Designing a minibinder against a NIPSNAP domain-containing protein

The target is a NIPSNAP domain-containing protein from Pseudomonadota: MIIDHRIYTLPHGKTEEYLQRYGRDGLPVQQKYLDGWLGCYVSEIGPLNQVLHLWAYESMADREQRRNAVENDPQWIDFKRGNIGTFAAQETRILKAAPFTPATLIKGLGGE

The starting design is a 73-residue minibinder: SELKKFVKLLSSYERFVFRNNLSIARSARKTGNPALYKVSQKNAARPVKKKILAGGAVGIVKKLKAYIKRVTQ

The site spans strands, loops and a helix of the target. Binder helix 2 lies against target M1, D35 to L38, A56 to E58 and the C-terminal tail. Binder helix 3 and the loop before it follow the target helix that carries G23, L27, P28, Q31 and K32.

Every structure and binding outcome here is computed, and none is measured. Each variant is made from the best design so far, called the working design, and compared with it.

Binder I24, in helix 2, rests against target W37. Which better describes the I24S variant: a stronger binder than the starting design, or a weaker one?

Result: A weaker one, by prediction. The variant cannot be placed on the target with confidence. Serine is small and polar, so it probably gives up useful hydrophobic contact with the tryptophan.

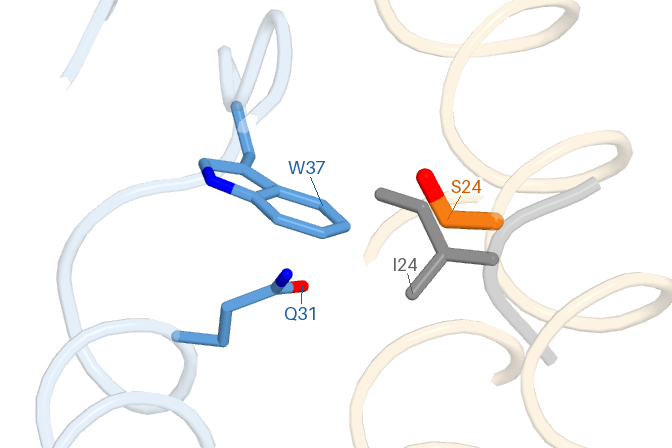
I24S beside target Q31 and W37, with the old side chain gray, the new one orange and target residues blue. These views use one predicted model apiece and draw its polar contacts as dashes; the description keeps to bonds found in a majority of the models.

Binder Y13, in helix 2, touches target M1, A56, Y57 and E58 and hydrogen bonds to the A56 backbone. Would the binder bind better or worse after Y13W?

Result: Better, in the model, and Y13W is kept. Tryptophan meets the same residues without the hydrogen bond, while binder F16 loses contact with target K107. The broader ring may cover this patch well enough to outweigh both losses.

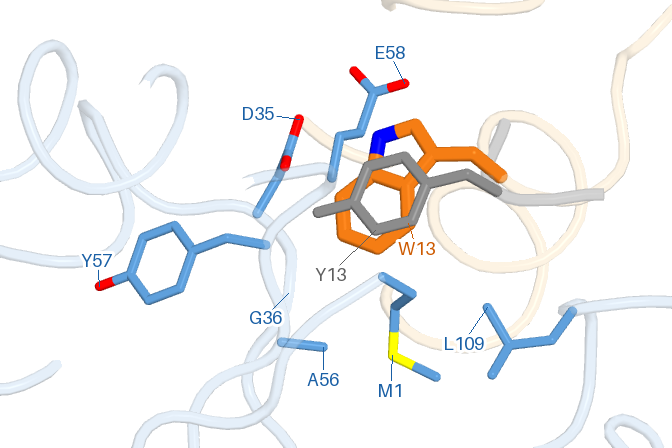
Y13W among target M1, A56, Y57 and E58.

I24F puts an aromatic ring where the binder's isoleucine meets target W37. Does it disrupt association with the target?

Result: Yes, predicted association is severely disrupted, and no reliable bound arrangement emerges. Since serine also falls short, this position seems to need isoleucine's size and shape as well as its hydrophobicity.

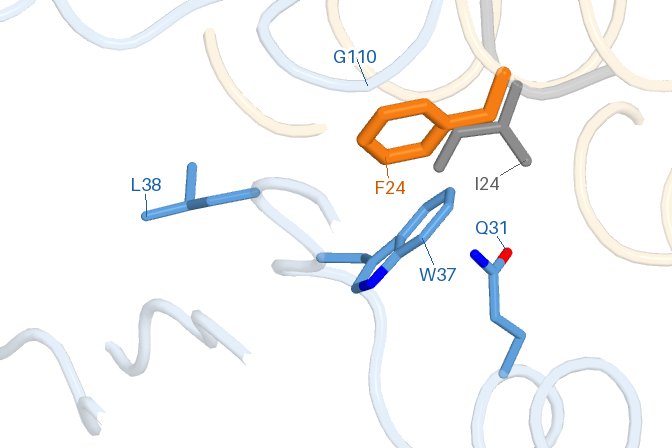
I24F near target Q31, W37 and L38.

Binder V39, in helix 3, sits against target Q31 and K32. If the V39T variant were built, would it beat the working design at binding?

Result: Probably not; they are predicted to be about even, and valine stays. Threonine touches only target Q31. Binder S40 gains a hydrogen bond to target Q31, binder N43 gains one to the target L34 backbone, and binder F16 trades target L109 for K107. These changes may cancel out.

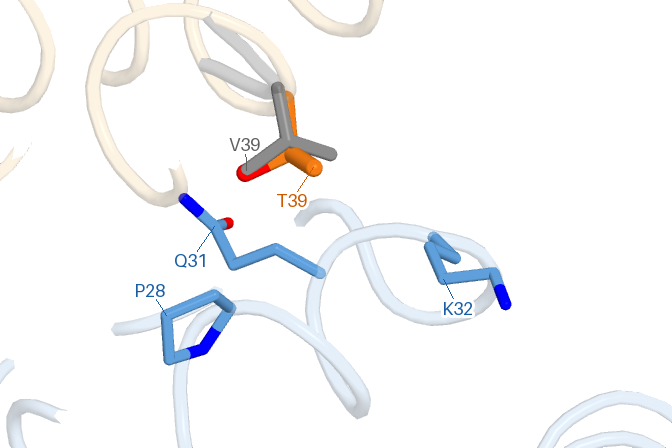
V39T beside target P28, Q31 and K32.

Binder L36, in helix 3, leans on target L27, P28 and Q31. Is the L36V variant a stronger binder than the working design, or a weaker one?

Result: A far stronger one, as computed, and L36V is carried forward. Valine keeps target L27 and P28 but leaves Q31, whose side chain now hydrogen bonds to binder S40 instead of N43. Binder F16 regains target K107. A shorter side chain plausibly lets the helices settle together more comfortably.

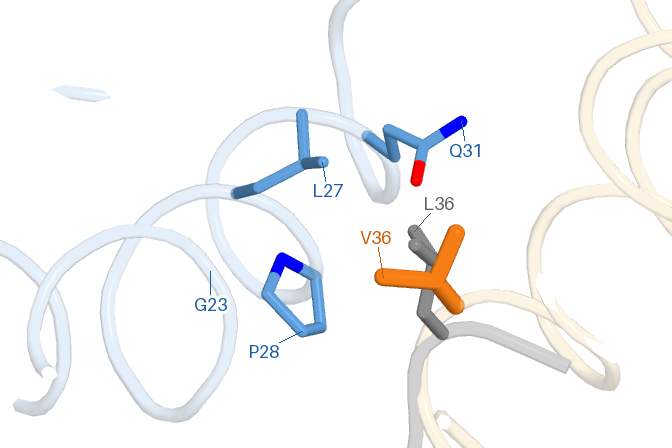
L36V with target G23, L27, P28 and Q31.

Binder R19, in helix 2, now only grazes G108 and G110 in the target's tail. Would binding be better or worse after R19W?

Result: Better, the prediction says, and R19W joins the working design. The tryptophan lies against target K107, perhaps because its flat ring suits the hydrocarbon stretch of a lysine, whose charge would repel arginine.

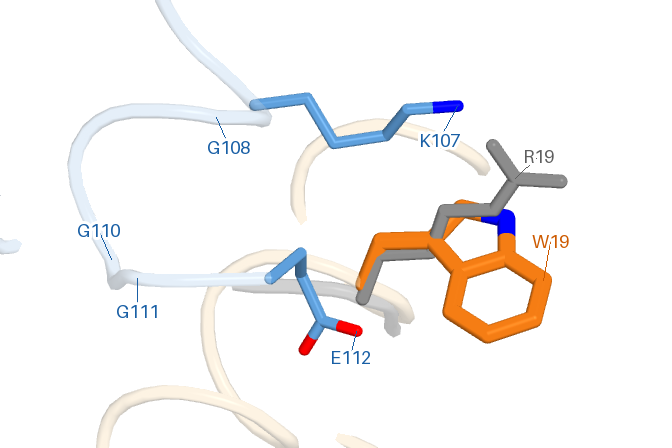
R19W near target K107, G108, G110 and E112.

Binder N33, in the loop before helix 3, hydrogen bonds to the backbone of target G23. Does N33H disrupt association?

Result: No, modelled association is essentially unaffected, and asparagine stays. Histidine rests on target G23, which may make up for the missing hydrogen bond. Binder V39 slips off target K32 at no apparent cost.

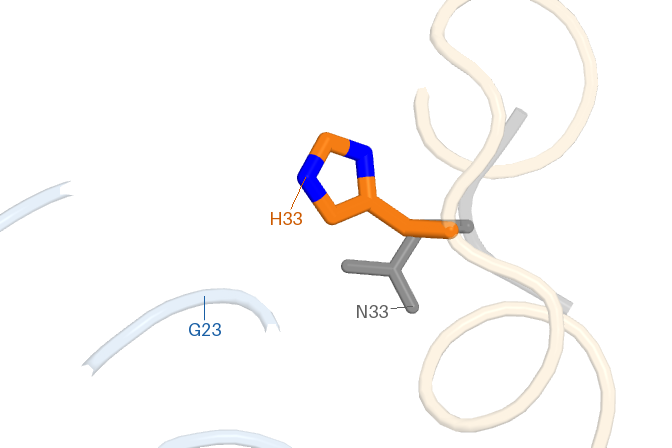
N33H beside target G23.

Binder S40, in helix 3, hydrogen bonds to target Q31. Would an S40V variant outdo the working design?

Result: Probably not; it is expected to fall far short. Valine touches target Q31 but has no hydroxyl to bond with it. Binder N33 also loses its bond to target G23, and binder V36 leaves target L27, suggesting that the branched side chain nudges the helices apart.

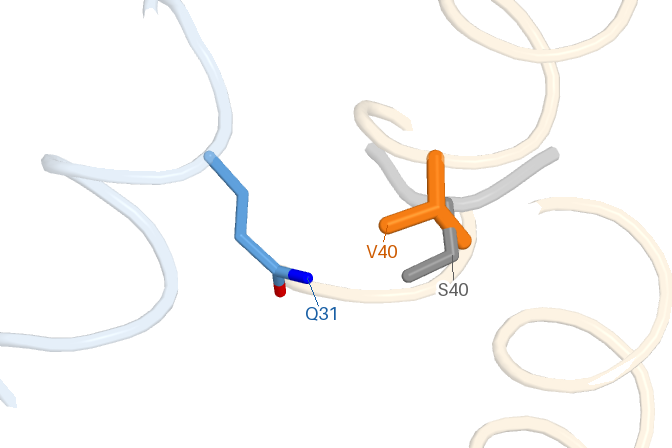
S40V beside target Q31.

Binder N21, in helix 2, hydrogen bonds to the backbone of target D35. Does N21D make a stronger binder or a weaker one?

Result: A much weaker one, by prediction, with no trustworthy placement on the target. Aspartate cannot donate a hydrogen bond as the amide can, and it brings negative charge close to target D35. Either could be responsible.

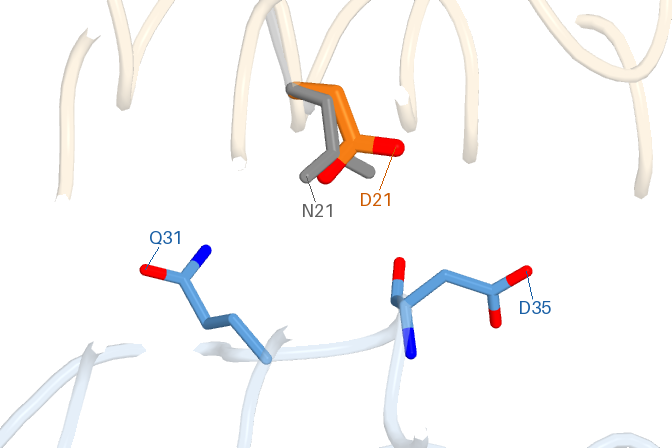
N21D laid onto the earlier design's pose, with target Q31 and D35.

Binder R26, in helix 2, forms a salt bridge with target E112. Would the binder bind better or worse after R26N?

Result: Worse, according to the model. The short, neutral asparagine finds no lasting partner. Binder W19 gains contact with target G108, but this apparently does not repay the lost charge pair.

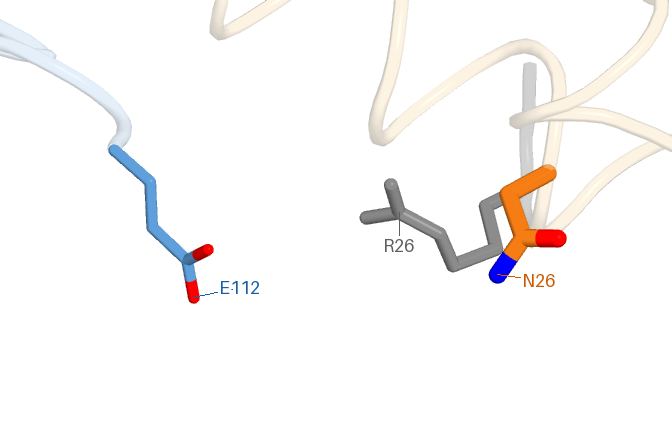
R26N with target E112.

Binder L22, in helix 2, has no consistent contact with the target. Does L22W disrupt association?

Result: Yes, computed association suffers greatly. Tryptophan makes no consistent contact either, so the contacts do not explain the loss.

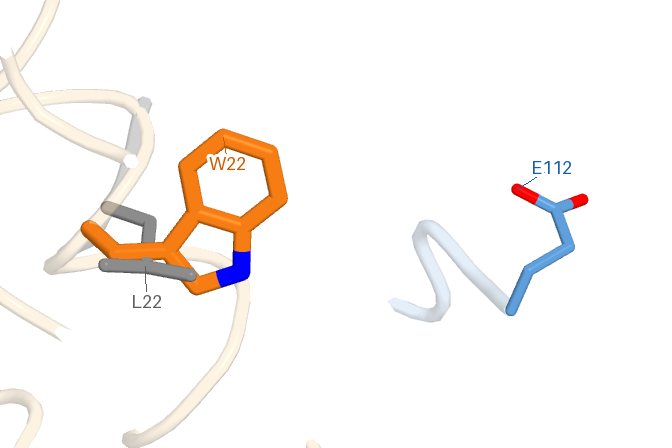
L22W with target E112.

N33D places an acid where the binder's loop asparagine bonds to the target G23 backbone. If built, would this variant beat the working design?

Result: Probably not; it is predicted to fall short. Aspartate only brushes target G23. Asparagine and histidine can both be neutral and donate hydrogen bonds, whereas a carboxylate is likely a poor neighbor for a backbone carbonyl.

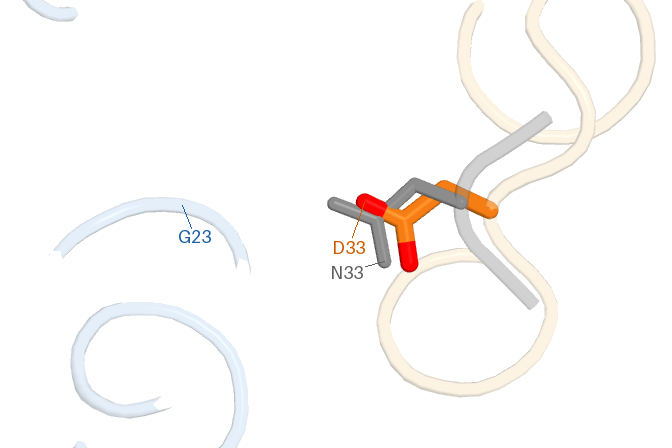
N33D beside target G23.

Binder L9, in helix 1, makes no regular target contact, while binder V36 touches target L27 and P28. Which better describes a variant with both L9K and V36S: stronger than the working design, or weaker?

Result: Stronger, as modelled, and both substitutions are kept. Binder K9 stays free of the target, while S36 exchanges valine's packing for a hydrogen bond to target Q31. That bond may help, and lysine may suit helix 1, but neither substitution is tested alone, so neither can take the credit.

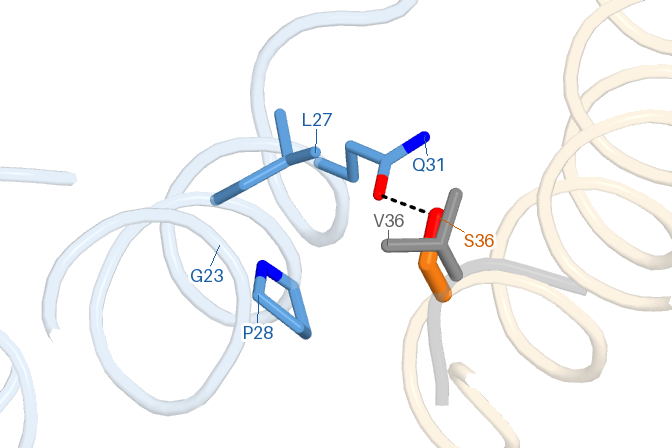
V36S with target G23, L27, P28 and Q31.

Binder F16, in helix 2, nestles among target G36, L38, A56, I106 and L109. Would binding be better or worse after F16W?

Result: Far worse, in the prediction. Tryptophan keeps most of these neighbors, swaps target L109 for K107 and even hydrogen bonds to the target I106 backbone. The larger ring may fit the hydrophobic pocket poorly despite that new bond.

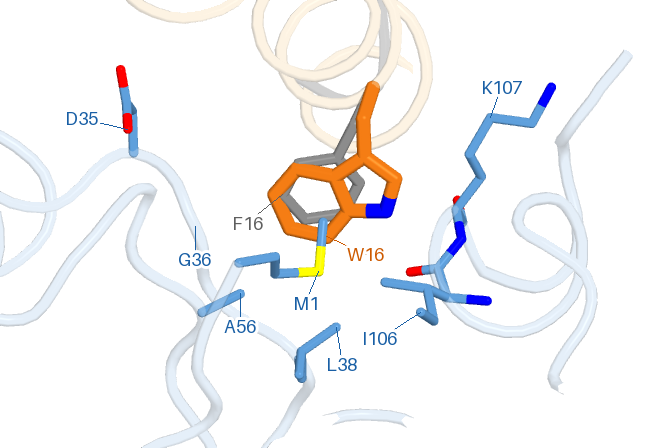
F16W among target G36, L38, A56, I106 and K107.

F16Q replaces the binder's ring in that same pocket with a flexible amide. Does it disrupt association?

Result: Yes, association is predicted to be badly disrupted. Glutamine reaches only target I106 and K107. Binder N20 also moves its hydrogen bond from the backbone of target W37 to that of G108, and touches target K107. Losing the nonpolar packing on target G36, L38 and A56 is the likely cost.

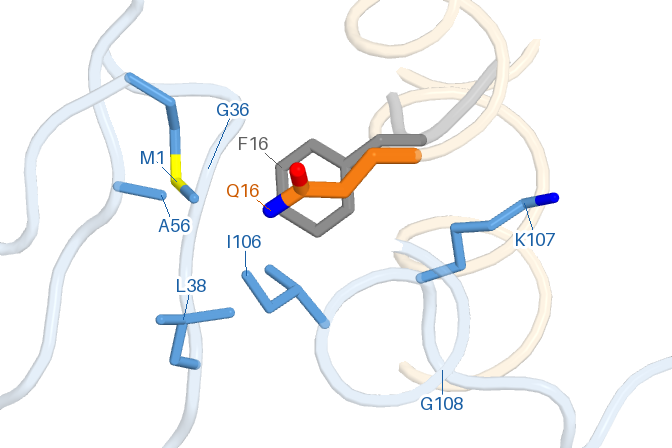
F16Q among target G36, L38, A56, I106 and K107.

Binder F16 occupies the pocket, and binder S23, farther along helix 2, skims target K107. Would a variant carrying F16Y and S23R beat the working design?

Result: Probably not; its computed binding falls far short. Tyrosine hydrogen bonds to the target G36 backbone and trades target L109 for K107. Arginine scarcely reaches target K107 and G108, and binder W19 loses target E112. A buried hydroxyl or a positive charge near the target lysine could hurt, but their effects cannot be separated.

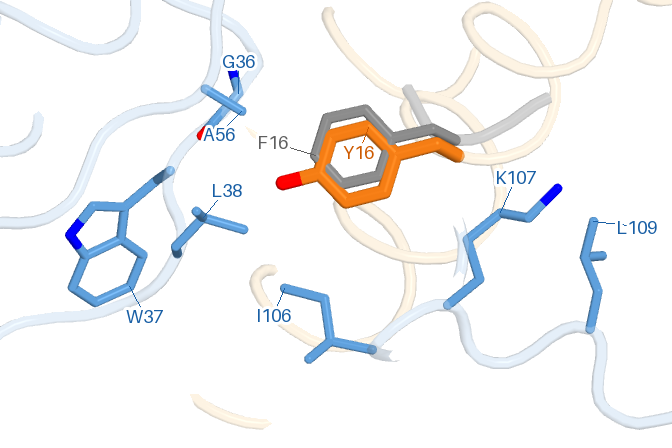
F16Y among target G36, L38, A56, I106, K107 and L109.

N21R puts a long, positive side chain where the binder's asparagine bonds to the target D35 backbone. Is this variant a stronger binder or a weaker one?

Result: A far weaker one, by prediction, and its position on the target is uncertain. With both charges faring badly here, what matters is probably a compact amide's fit to the backbone.

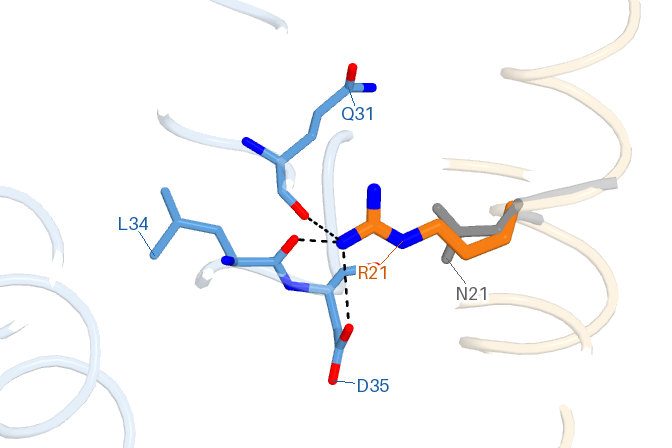
N21R near target Q31, L34 and D35.

The best design overall carries L9K, Y13W, R19W and L36S, the last reached by way of valine. Its interface is confidently modelled, and it is predicted to bind far better than the starting design.

Its sequence is: SELKKFVKKLSSWERFVFWNNLSIARSARKTGNPASYKVSQKNAARPVKKKILAGGAVGIVKKLKAYIKRVTQ

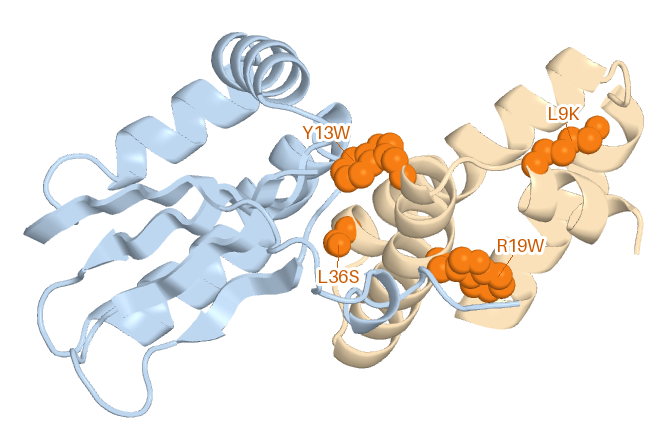
The whole final complex, with the target pale blue, the binder pale orange and side chains that differ from the start as orange spheres.

On binder helix 2, the predictions favor closely fitted hydrophobic side chains: tryptophan at 13 over target M1 and A56 to E58, phenylalanine at 16 in the pocket around target L38 and I106, and isoleucine at 24 against target W37. Tryptophan at 19 suits the target's tail, where it ends up against G108, G111 and E112. Binder N20 and N21 supply hydrogen bonds to the backbones of target W37 and D35, and arginine is preferred to asparagine at 26, probably because it can pair with target E112.

Along the target helix, the predictions favor small side chains, with binder S36 and S40 both bonding to target Q31 and binder N43 holding that residue's backbone. Binder position 39 accepts valine or threonine, and 33 accepts asparagine or histidine. On the binder, the predictions argue against tryptophan or glutamine at 16, either charge at 21, tryptophan at 22, serine or phenylalanine at 24, aspartate at 33 and valine at 40.